The target is the DNA-binding transcriptional regulator BasR from Roseovarius, possibly just one domain of it.

Target sequence: MTRQLRCLVIEDSQHDQLMIKRAIASAGVDAAVDVADTLDEARHFLTAKRYSIILCDNSLPDGNGADFAQELADEPKYRNTSIVIVSGWPSPFMWAKAKAAGLRVIDKNDQPQAKLSQVFKRRSRTVGQTHAS

Starting minibinder: SILKKLKEMLRRIQKFVNKLIMKVGPTEEVEKIDRKIQRALHKADKKIDELEEEEEEEEEEEEEENN

The predicted pose of the binder on its target:
């Protein structure tokens, strides 16, 4: 039986928030979604709740999302959380930082719905899977 | 539409900047410039999205008044 995933979307664009919600719906995964428009709001959510997936835009009004995602990835608390950078404006620096931190990047301009759907489908299998070997 | 053409121009600017970064190489100074450019592109793209939504809203209101 699949448990509901909880996802934090850190994104200040309503257009892109909607795209992400549509990708979750198309994945057929039962997921609760919280939205933070800023990094400060994201920290508030993270203090109050635990998340299976964090999707973080790279450019936010109050800072750089890749730096924030790296900060989270370095904390043992988020060891089992899927942290993904979702960017409409990826650059070589952002790619290098994400690779060094072991973070996945989804380019909003390169099949974002399919790639996002894969993230949720894969995480749903991991959370709900009973290992019987 | 003009807003779609502006978005295409932003994508061309992004690709050009990324090619220059690949030629110049990674330094702290180039990274600071890259971050400023990517933030400006993000803000412009978000503003264009907002303008497109306002145009759609105005068109729906005009259609309702005429019907």
């Amino acid at each position: 039986m699949t448990r509901q995933l909880r996802c934090l979307v850190i994104e200040d664009s309503q257009h892109d928030q909607l795209m992400i919600k549509r990708a979750i719906a198309s994945a057929g995964v039962d997921a609760a979604v919280d939205v933070a428009d800023t990094l400060d709001e994201a920290r508030h959510f993270l203090t109050a709740k635990r998340y299976s997936i964090i999707l973080c835009d790279n450019s936010l009004p109050d800072g750089n999302g890749a730096d924030f995602a790296q900060e989270l990835a370095d904390e043992p608390k988020y060891r089992n959380t899927s942290i993904v950078i979702v960017s409409g404006w990826p650059s070589p620096f952002m790619w290098a930082k994400a690779k060094a931190a072991g973070l996945r990047v989804i380019d909003k301009n390169d099949q974002p719905q399919a790639k996002l759907s894969q993230v949720f489908k894969r995480r749903s299998r991991t959370v709900g899977q009973t290992h019987a070997s | 539409s003009i807003l779609k053409k502006l978005k295409e121009m932003l994508r061309r600017i992004q690709k050009f900047v990324n090619k220059l970064i690949m030629k110049v190489g990674p330094t702290e100074e180039v990274e600071k410039i890259d971050r400023k450019i990517q933030r400006a592109l993000h803000k412009a793209d978000k503003k264009i999205d907002e303008l497109e939504e306002e145009e759609e809203e105005e068109e729906e209101e005009e259609e309702e008044e005429n019907n």

All structures and binding outcomes here are computed predictions, not measurements.

The binder's Glu57, in its second helix, has no lasting contact with the target. How does lysine in place of Glu57 affect recognition?

Prediction: Recognition looks essentially the same. Lysine finds no steady partner either, so the starting design remains the current lead.

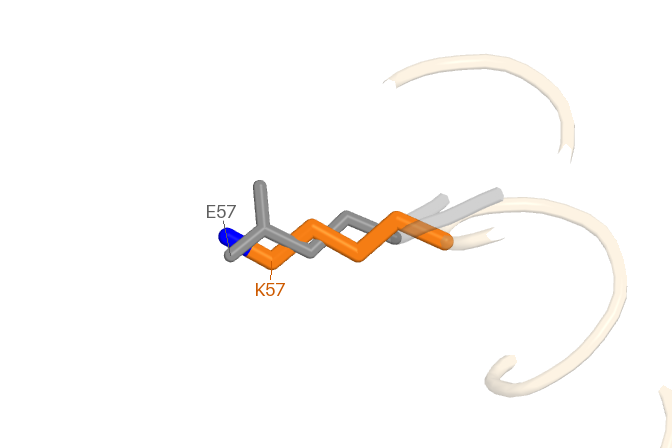
Lysine in place of Glu57, with no target residue near enough to draw; close-ups show old side chains in gray, new ones in orange and target residues in blue. In every panel, a dashed line is a polar contact in that particular model; only those that persist from model to model count as bonds in the text.

The binder's Asp49 rests against the target's His15, near the like charge of Asp16. With glutamine in place of Asp49, does the binder hold on any differently?

Prediction: Not really. Glutamine removes the like charge and hydrogen-bonds to the target's Ser13 and His15, but this better-looking chemistry does not displace the lead.

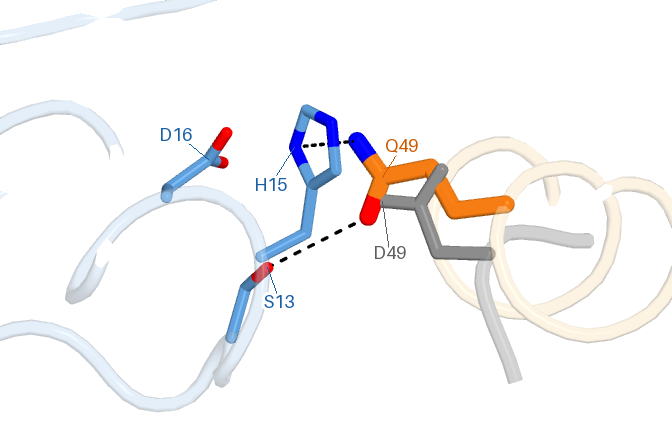
Glutamine in place of Asp49, with the target's Ser13, His15 and Asp16.

Pro26, in the loop between the binder's helices, touches the target's Phe93. Does isoleucine in place of Pro26 make the binder stickier?

Prediction: No, about equally sticky. Isoleucine meets the same ring, apparently trading one modest hydrophobic contact for another.

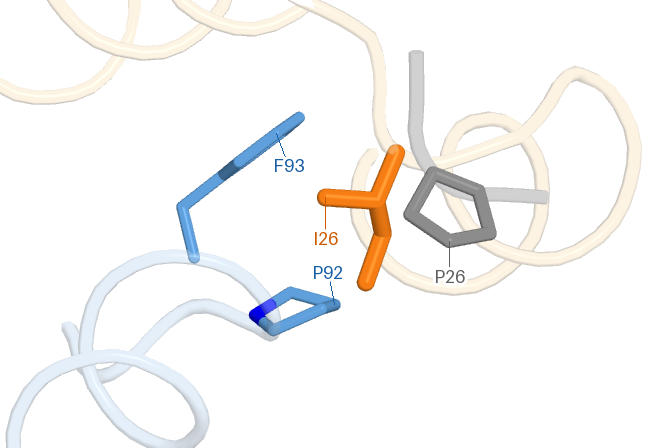
Isoleucine in place of Pro26, with the target's Pro92 and Phe93.

The binder's Arg39 hydrogen-bonds to the backbone of the target's Leu60 and Pro61. Does serine in place of Arg39 give a better or a worse binder?

Prediction: Neither; it stays comparable. Serine only grazes the target's Ser59, which suggests that the lost hydrogen bonds contribute little.

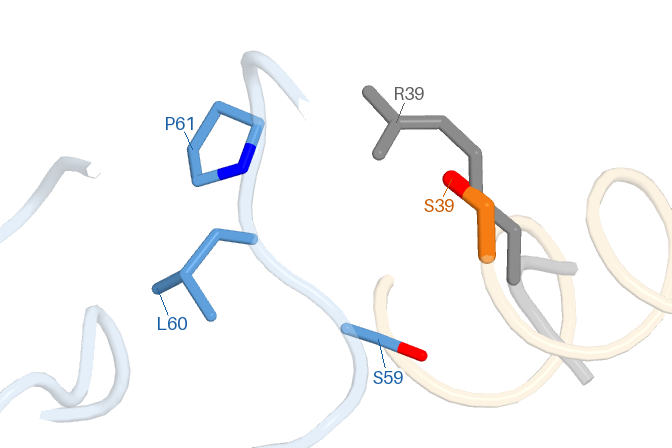
Serine in place of Arg39, with the target's Ser59, Leu60 and Pro61.

The binder's Gln38 lies against the target's Ser91. Gain, loss or no change from glutamate in place of Gln38?

Prediction: No change. Glutamate instead hydrogen-bonds to the target's Asn58 and touches Trp89, seemingly an even exchange.

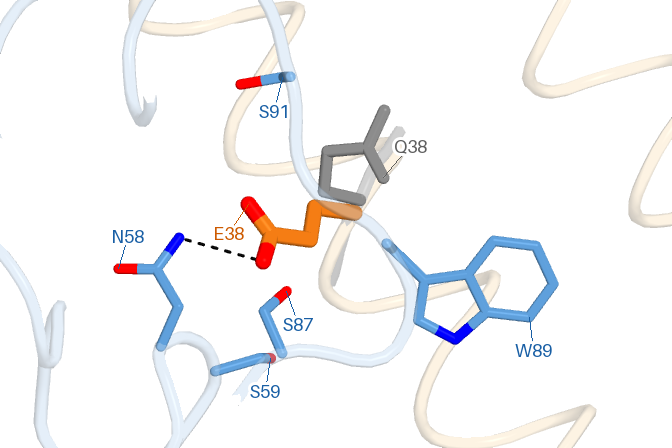
Glutamate in place of Gln38, with target residues including Asn58, Trp89 and Ser91.

The binder's Glu31 touches the target's Phe93, and its Leu41 touches Trp89. Its Arg35 meets the target's Asn64 and forms a salt bridge with Asp67, close to the positive Lys97. Claim: aspartate in place of Glu31, asparagine in place of Arg35 and arginine in place of Leu41 together improve predicted binding. Agree or disagree?

Prediction: Disagree; it binds far worse. No reliable bound arrangement emerges, so there are no new contacts to read. Putting a charge where leucine meets an aromatic ring may be costly, as may shortening the other two side chains, but the effects cannot be separated.

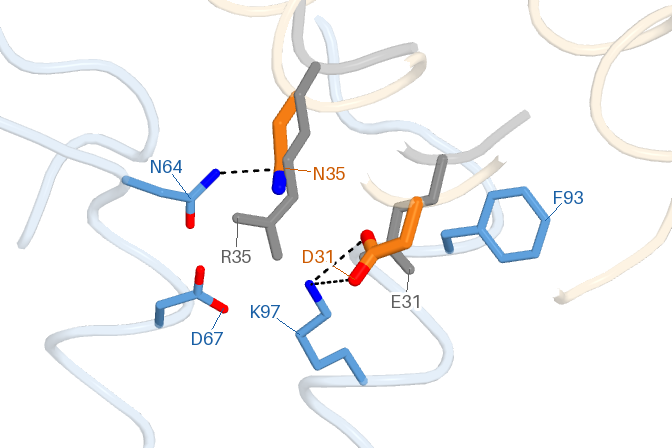
Asparagine in place of Arg35 and aspartate in place of Glu31, with the target's Asn64, Asp67, Phe93 and Lys97.

The lead is still the starting design, whose Leu41 sits against the target's Trp89. What does alanine in place of Leu41 do to recognition?

Prediction: Recognition looks essentially the same. Alanine still reaches Trp89, although the binder's Arg11 and Gln38 lose some contacts. Leucine's full bulk seems dispensable.

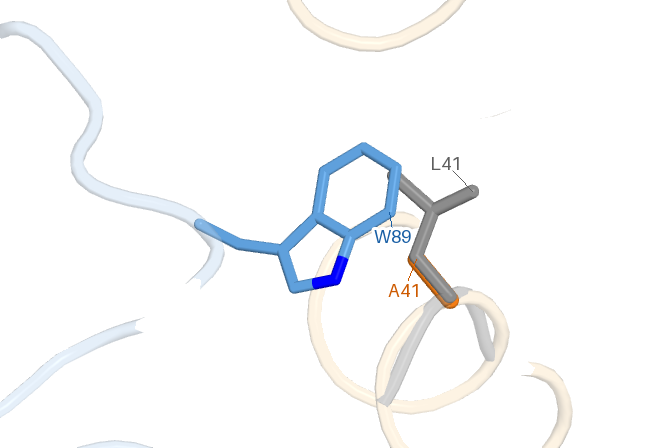
Alanine in place of Leu41, with the target's Trp89.

The binder's Glu53 only brushes the target's His15. With isoleucine in place of Glu53, does the binder hold on any differently?

Prediction: Not really. Isoleucine is just as peripheral, probably too far out to bury much hydrophobic surface. A salt bridge appearing between the binder's Arg39 and the target's Asp12 brings no evident benefit.

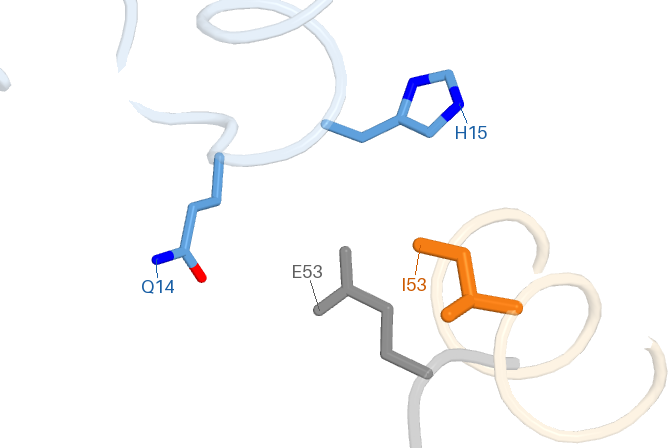
Isoleucine in place of Glu53, with the target's Gln14 and His15.

The binder's loop still meets the target's Phe93 through Pro26. Does phenylalanine in place of Pro26 make the binder stickier?

Prediction: Yes, stickier. Phenylalanine contacts both Pro92 and Phe93 of the target. Its broad ring probably covers more of this hydrophobic patch than proline or isoleucine can. This variant becomes the current lead.

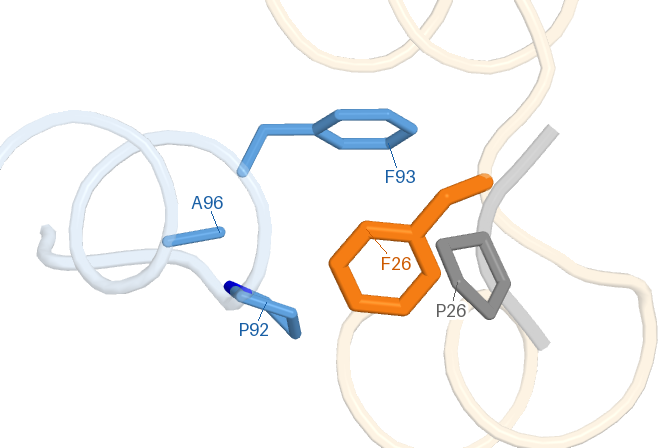
Phenylalanine in place of Pro26, with the target's Pro92, Phe93 and Ala96.

The binder's Asp45 lies alongside the target's Trp89. Does tyrosine in place of Asp45 give a better or a worse binder?

Prediction: A worse binder. Tyrosine hardly reaches Trp89, the binder's Arg11 loses its hydrogen bonds to the target's Gly88 and Asn109, and its Gln38 leaves Ser91. The large ring may fit poorly and unsettle its surroundings. The lead keeps Asp45.

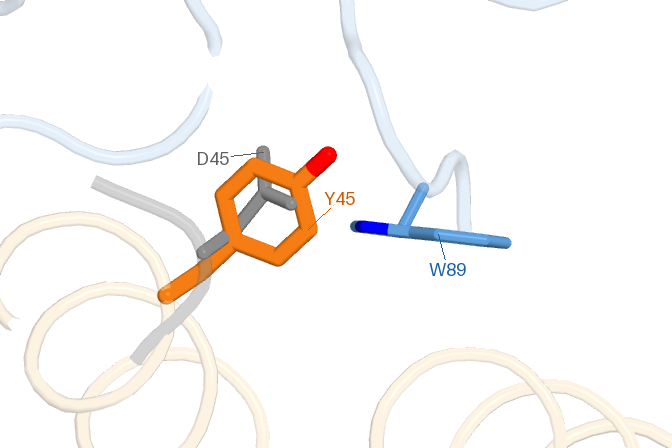
Tyrosine in place of Asp45, with the target's Trp89.

The lead's Asp49 still touches the target's His15, near the negative Asp16. Gain, loss or no change from histidine in place of Asp49?

Prediction: Gain. Histidine keeps the His15 contact without the charge repulsion. Glutamine also removes that charge, to no advantage, so the ring's fit against His15 may be what counts. His49 joins Phe26 in the current lead.

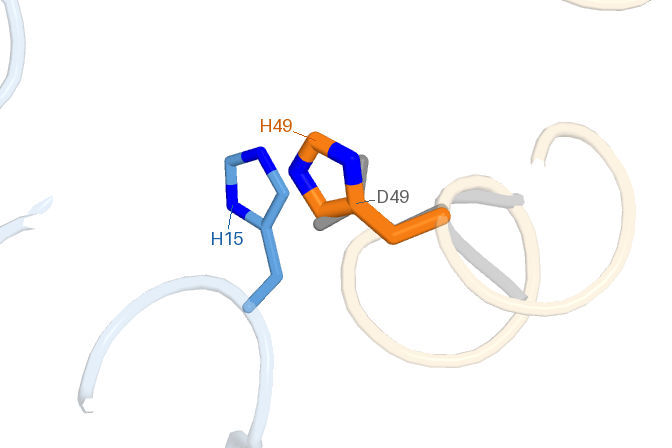
Histidine in place of Asp49, with the target's His15.

The binder's Val30 touches the target's Phe93. Claim: serine in place of Val30 improves predicted binding over the current lead. Agree or disagree?

Prediction: Disagree; it's about equal. Serine keeps the contact, so a small polar group seems tolerable here. The neighbouring Glu31 gains a salt bridge to the target's Lys97 but also approaches the negative Asp67.

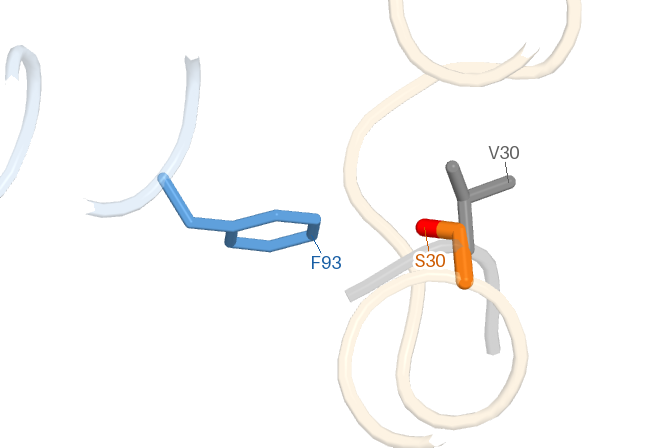
Serine in place of Val30, with the target's Phe93.

The binder's Glu28 has no steady partner, Arg35 meets the target's Asn64 and Asp67, and His42 touches the target's Ser59 and hydrogen-bonds to Asp12. How is recognition affected by proline in place of Glu28, phenylalanine in place of Arg35 and lysine in place of His42?

Prediction: Recognition looks essentially the same. Proline makes no steady contact, and phenylalanine gives up the Asp67 salt bridge while lying against the target's Gly63 and Asn64. Lysine forms salt bridges with the target's Glu11, Asp12 and Asp57, though near its positive Lys108. Gains and losses may cancel, and none of these changes is kept.

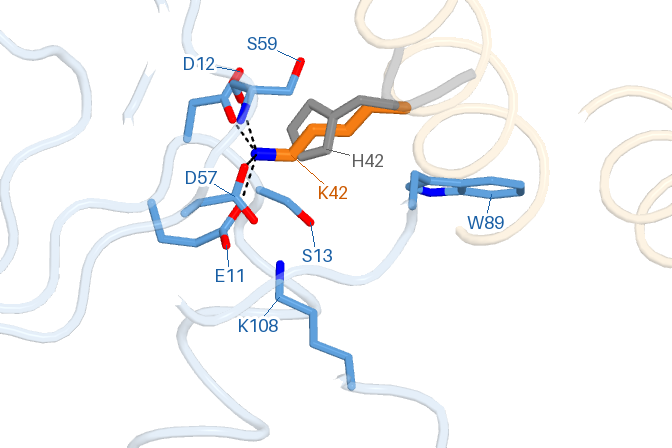
Lysine in place of His42, with target residues including Glu11, Asp12, Asp57 and Lys108.

The lead's His49 sits against the target's His15. With leucine in place of His49, does the binder hold on any differently?

Prediction: Yes, it loses hold. Leucine still touches His15, so the contacts alone do not explain the drop. A flat, polar ring may suit this spot better than a branched hydrocarbon. His49 stays.

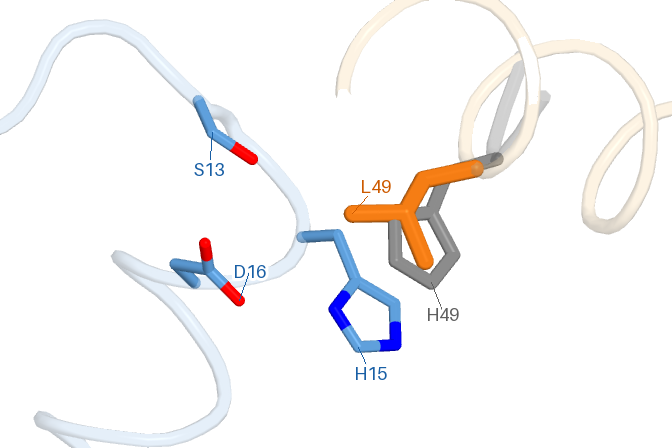
Leucine in place of His49, with the target's Ser13, His15 and Asp16.

Glu8, in the binder's first helix, has no lasting target contact. Does aspartate in place of Glu8 make the binder stickier?

Prediction: No, about equally sticky. The shorter side chain keeps the same charge and likewise finds no partner.

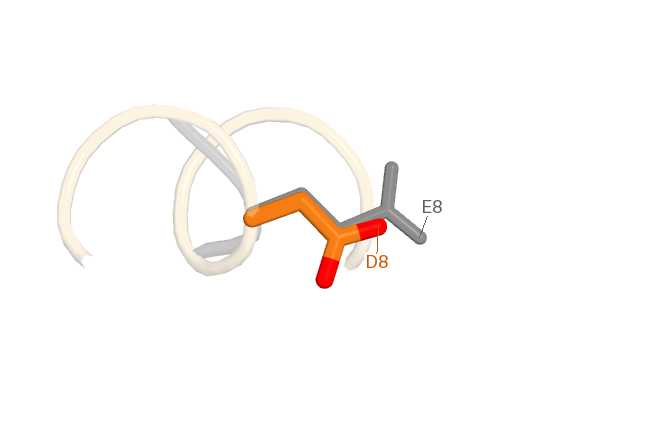
Aspartate in place of Glu8, with no target residue near enough to draw.

The binder's Gln14 touches the target's Trp89 and hydrogen-bonds to the Pro90 backbone. Its Gln38 meets the target's Trp89 and Ser91, and its His42 meets Asp12 and Ser59. Do asparagine in place of Gln14, threonine in place of Gln38 and lysine in place of His42 give a better or a worse binder?

Prediction: A better binder. Asparagine preserves both contacts, while threonine only skims the target's Ser59 and Trp89. Lysine again bridges the target's Glu11, Asp12 and Asp57, hydrogen-bonds to the Ser59 backbone and touches Trp89. A positive charge in this acidic cluster is a plausible reason, but the earlier variant with Lys42 gains nothing, so credit belongs to the combination. All three changes enter the current lead.

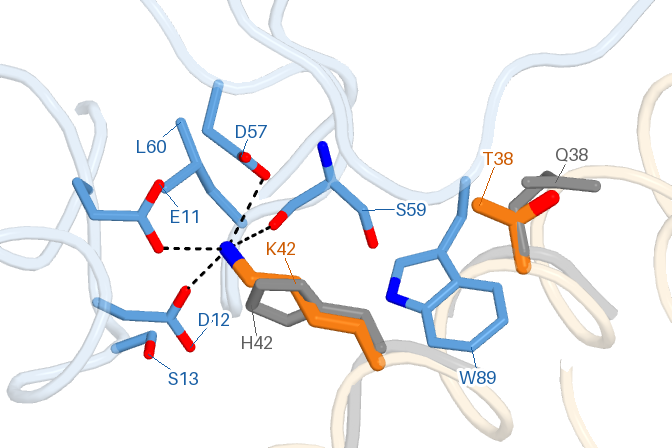
Lysine in place of His42 and threonine in place of Gln38, with target residues including Glu11, Asp12, Asp57, Ser59 and Trp89.

The binder's Glu8 and Glu58 have no steady partners, while Arg35 sits by the target's Asn64, Asp67 and Lys97. Gain, loss or no change from aspartate in place of Glu8, glutamine in place of Arg35 and leucine in place of Glu58?

Prediction: No change. Positions 8 and 58 stay out of contact, and glutamine retains only Asn64. The binder's Arg11 also loses both hydrogen bonds without evident cost, so their loss alone is unlikely to explain the result with Tyr45.

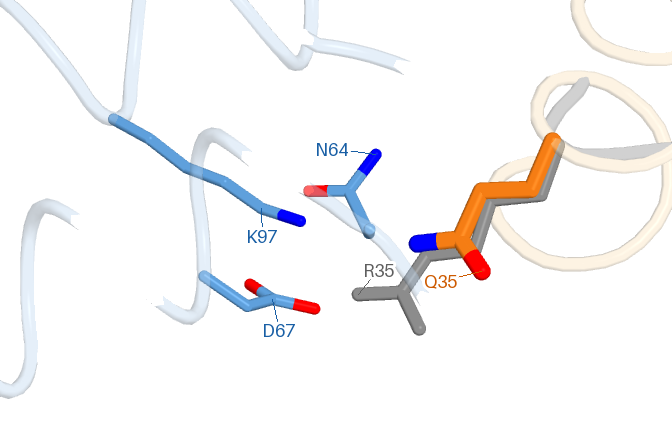
Glutamine in place of Arg35, with the target's Asn64, Asp67 and Lys97.

The lead's Arg11 lies against the target's Trp89 and hydrogen-bonds to Asn109 and the Gly88 backbone. Claim: lysine in place of Arg11 improves predicted binding. Agree or disagree?

Prediction: Disagree; it's about equal. Lysine loses the Gly88 bond but keeps the other contacts, so either long, positive side chain seems to serve.

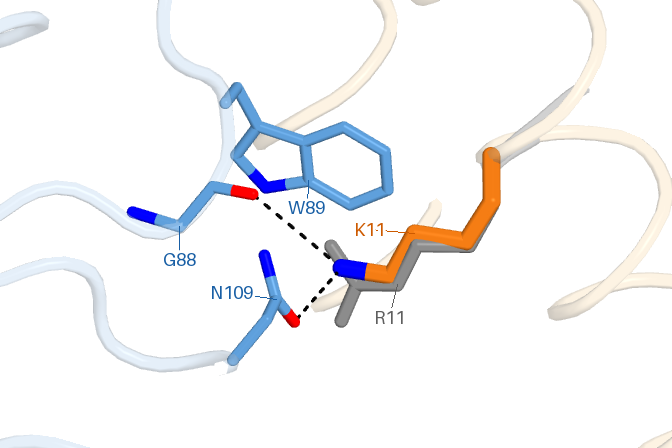
Lysine in place of Arg11, with the target's Gly88, Trp89 and Asn109.

The lead's Arg35 still touches the target's Asn64 and pairs with Asp67, near Lys97. How does glutamine in place of Arg35, on its own, affect recognition?

Prediction: Recognition looks essentially the same. Glutamine keeps the Asn64 contact, shedding both the attraction to Asp67 and the repulsion from Lys97, which may offset each other. The lead is unchanged.

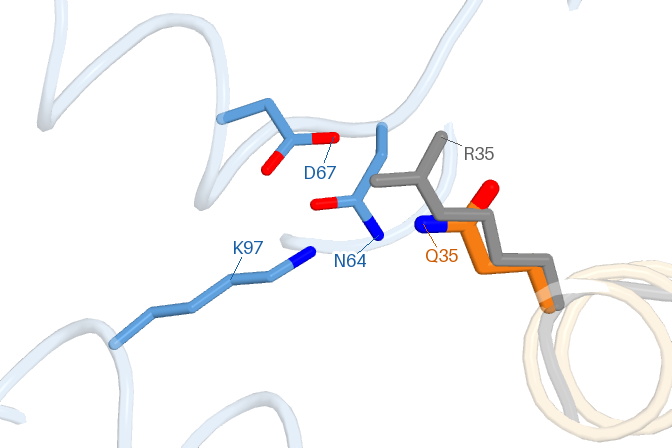
Glutamine in place of Arg35 alone, with the target's Asn64, Asp67 and Lys97.

The best design overall carries Asn14, Phe26, Thr38, Lys42 and His49. It is predicted to bind far better than the starting design, with a confidently modelled interface.

Final sequence: SILKKLKEMLRRINKFVNKLIMKVGFTEEVEKIDRKITRALKKADKKIHELEEEEEEEEEEEEEENN

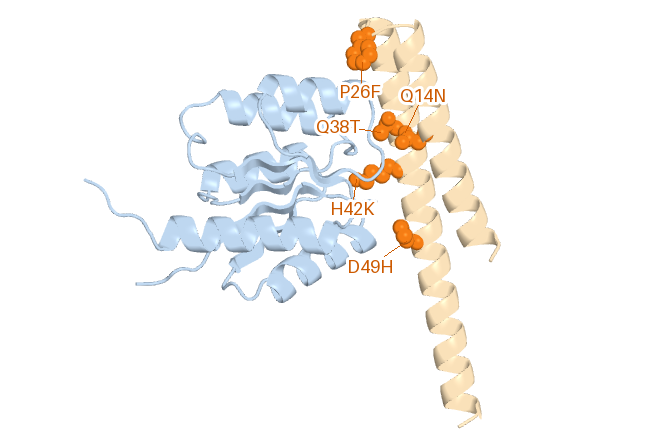
The final complex, with the target in pale blue, the binder in pale orange and side chains that differ from the start as orange spheres.

The predictions favor a binder that covers the target's stretch from Trp89 to Phe93. Binder residues Leu10, Arg11, Asn14, Leu41, Lys42 and Asp45 surround Trp89, while Asn14 and Asn18 hydrogen-bond to the Pro90 backbone and Asp34 to Ser91. The target's Pro92 and Phe93 are met by the binder's largely hydrophobic Ile21, Met22, Phe26 and Val30, with an aromatic ring preferred at position 26. Histidine is the best residue tried at binder position 49, facing the target's His15. Lysine at 42 complements the target's acidic Glu11, Asp12 and Asp57, though its benefit appears only alongside Asn14 and Thr38.

Binder positions 11, 30, 35, 38, 39 and 41 each tolerate at least one substitution, and changes at the outlying 8, 28, 53, 57 and 58 show no benefit. The predictions argue against tyrosine at 45, leucine in place of His49, and the combination of Asp31, Asn35 and Arg41.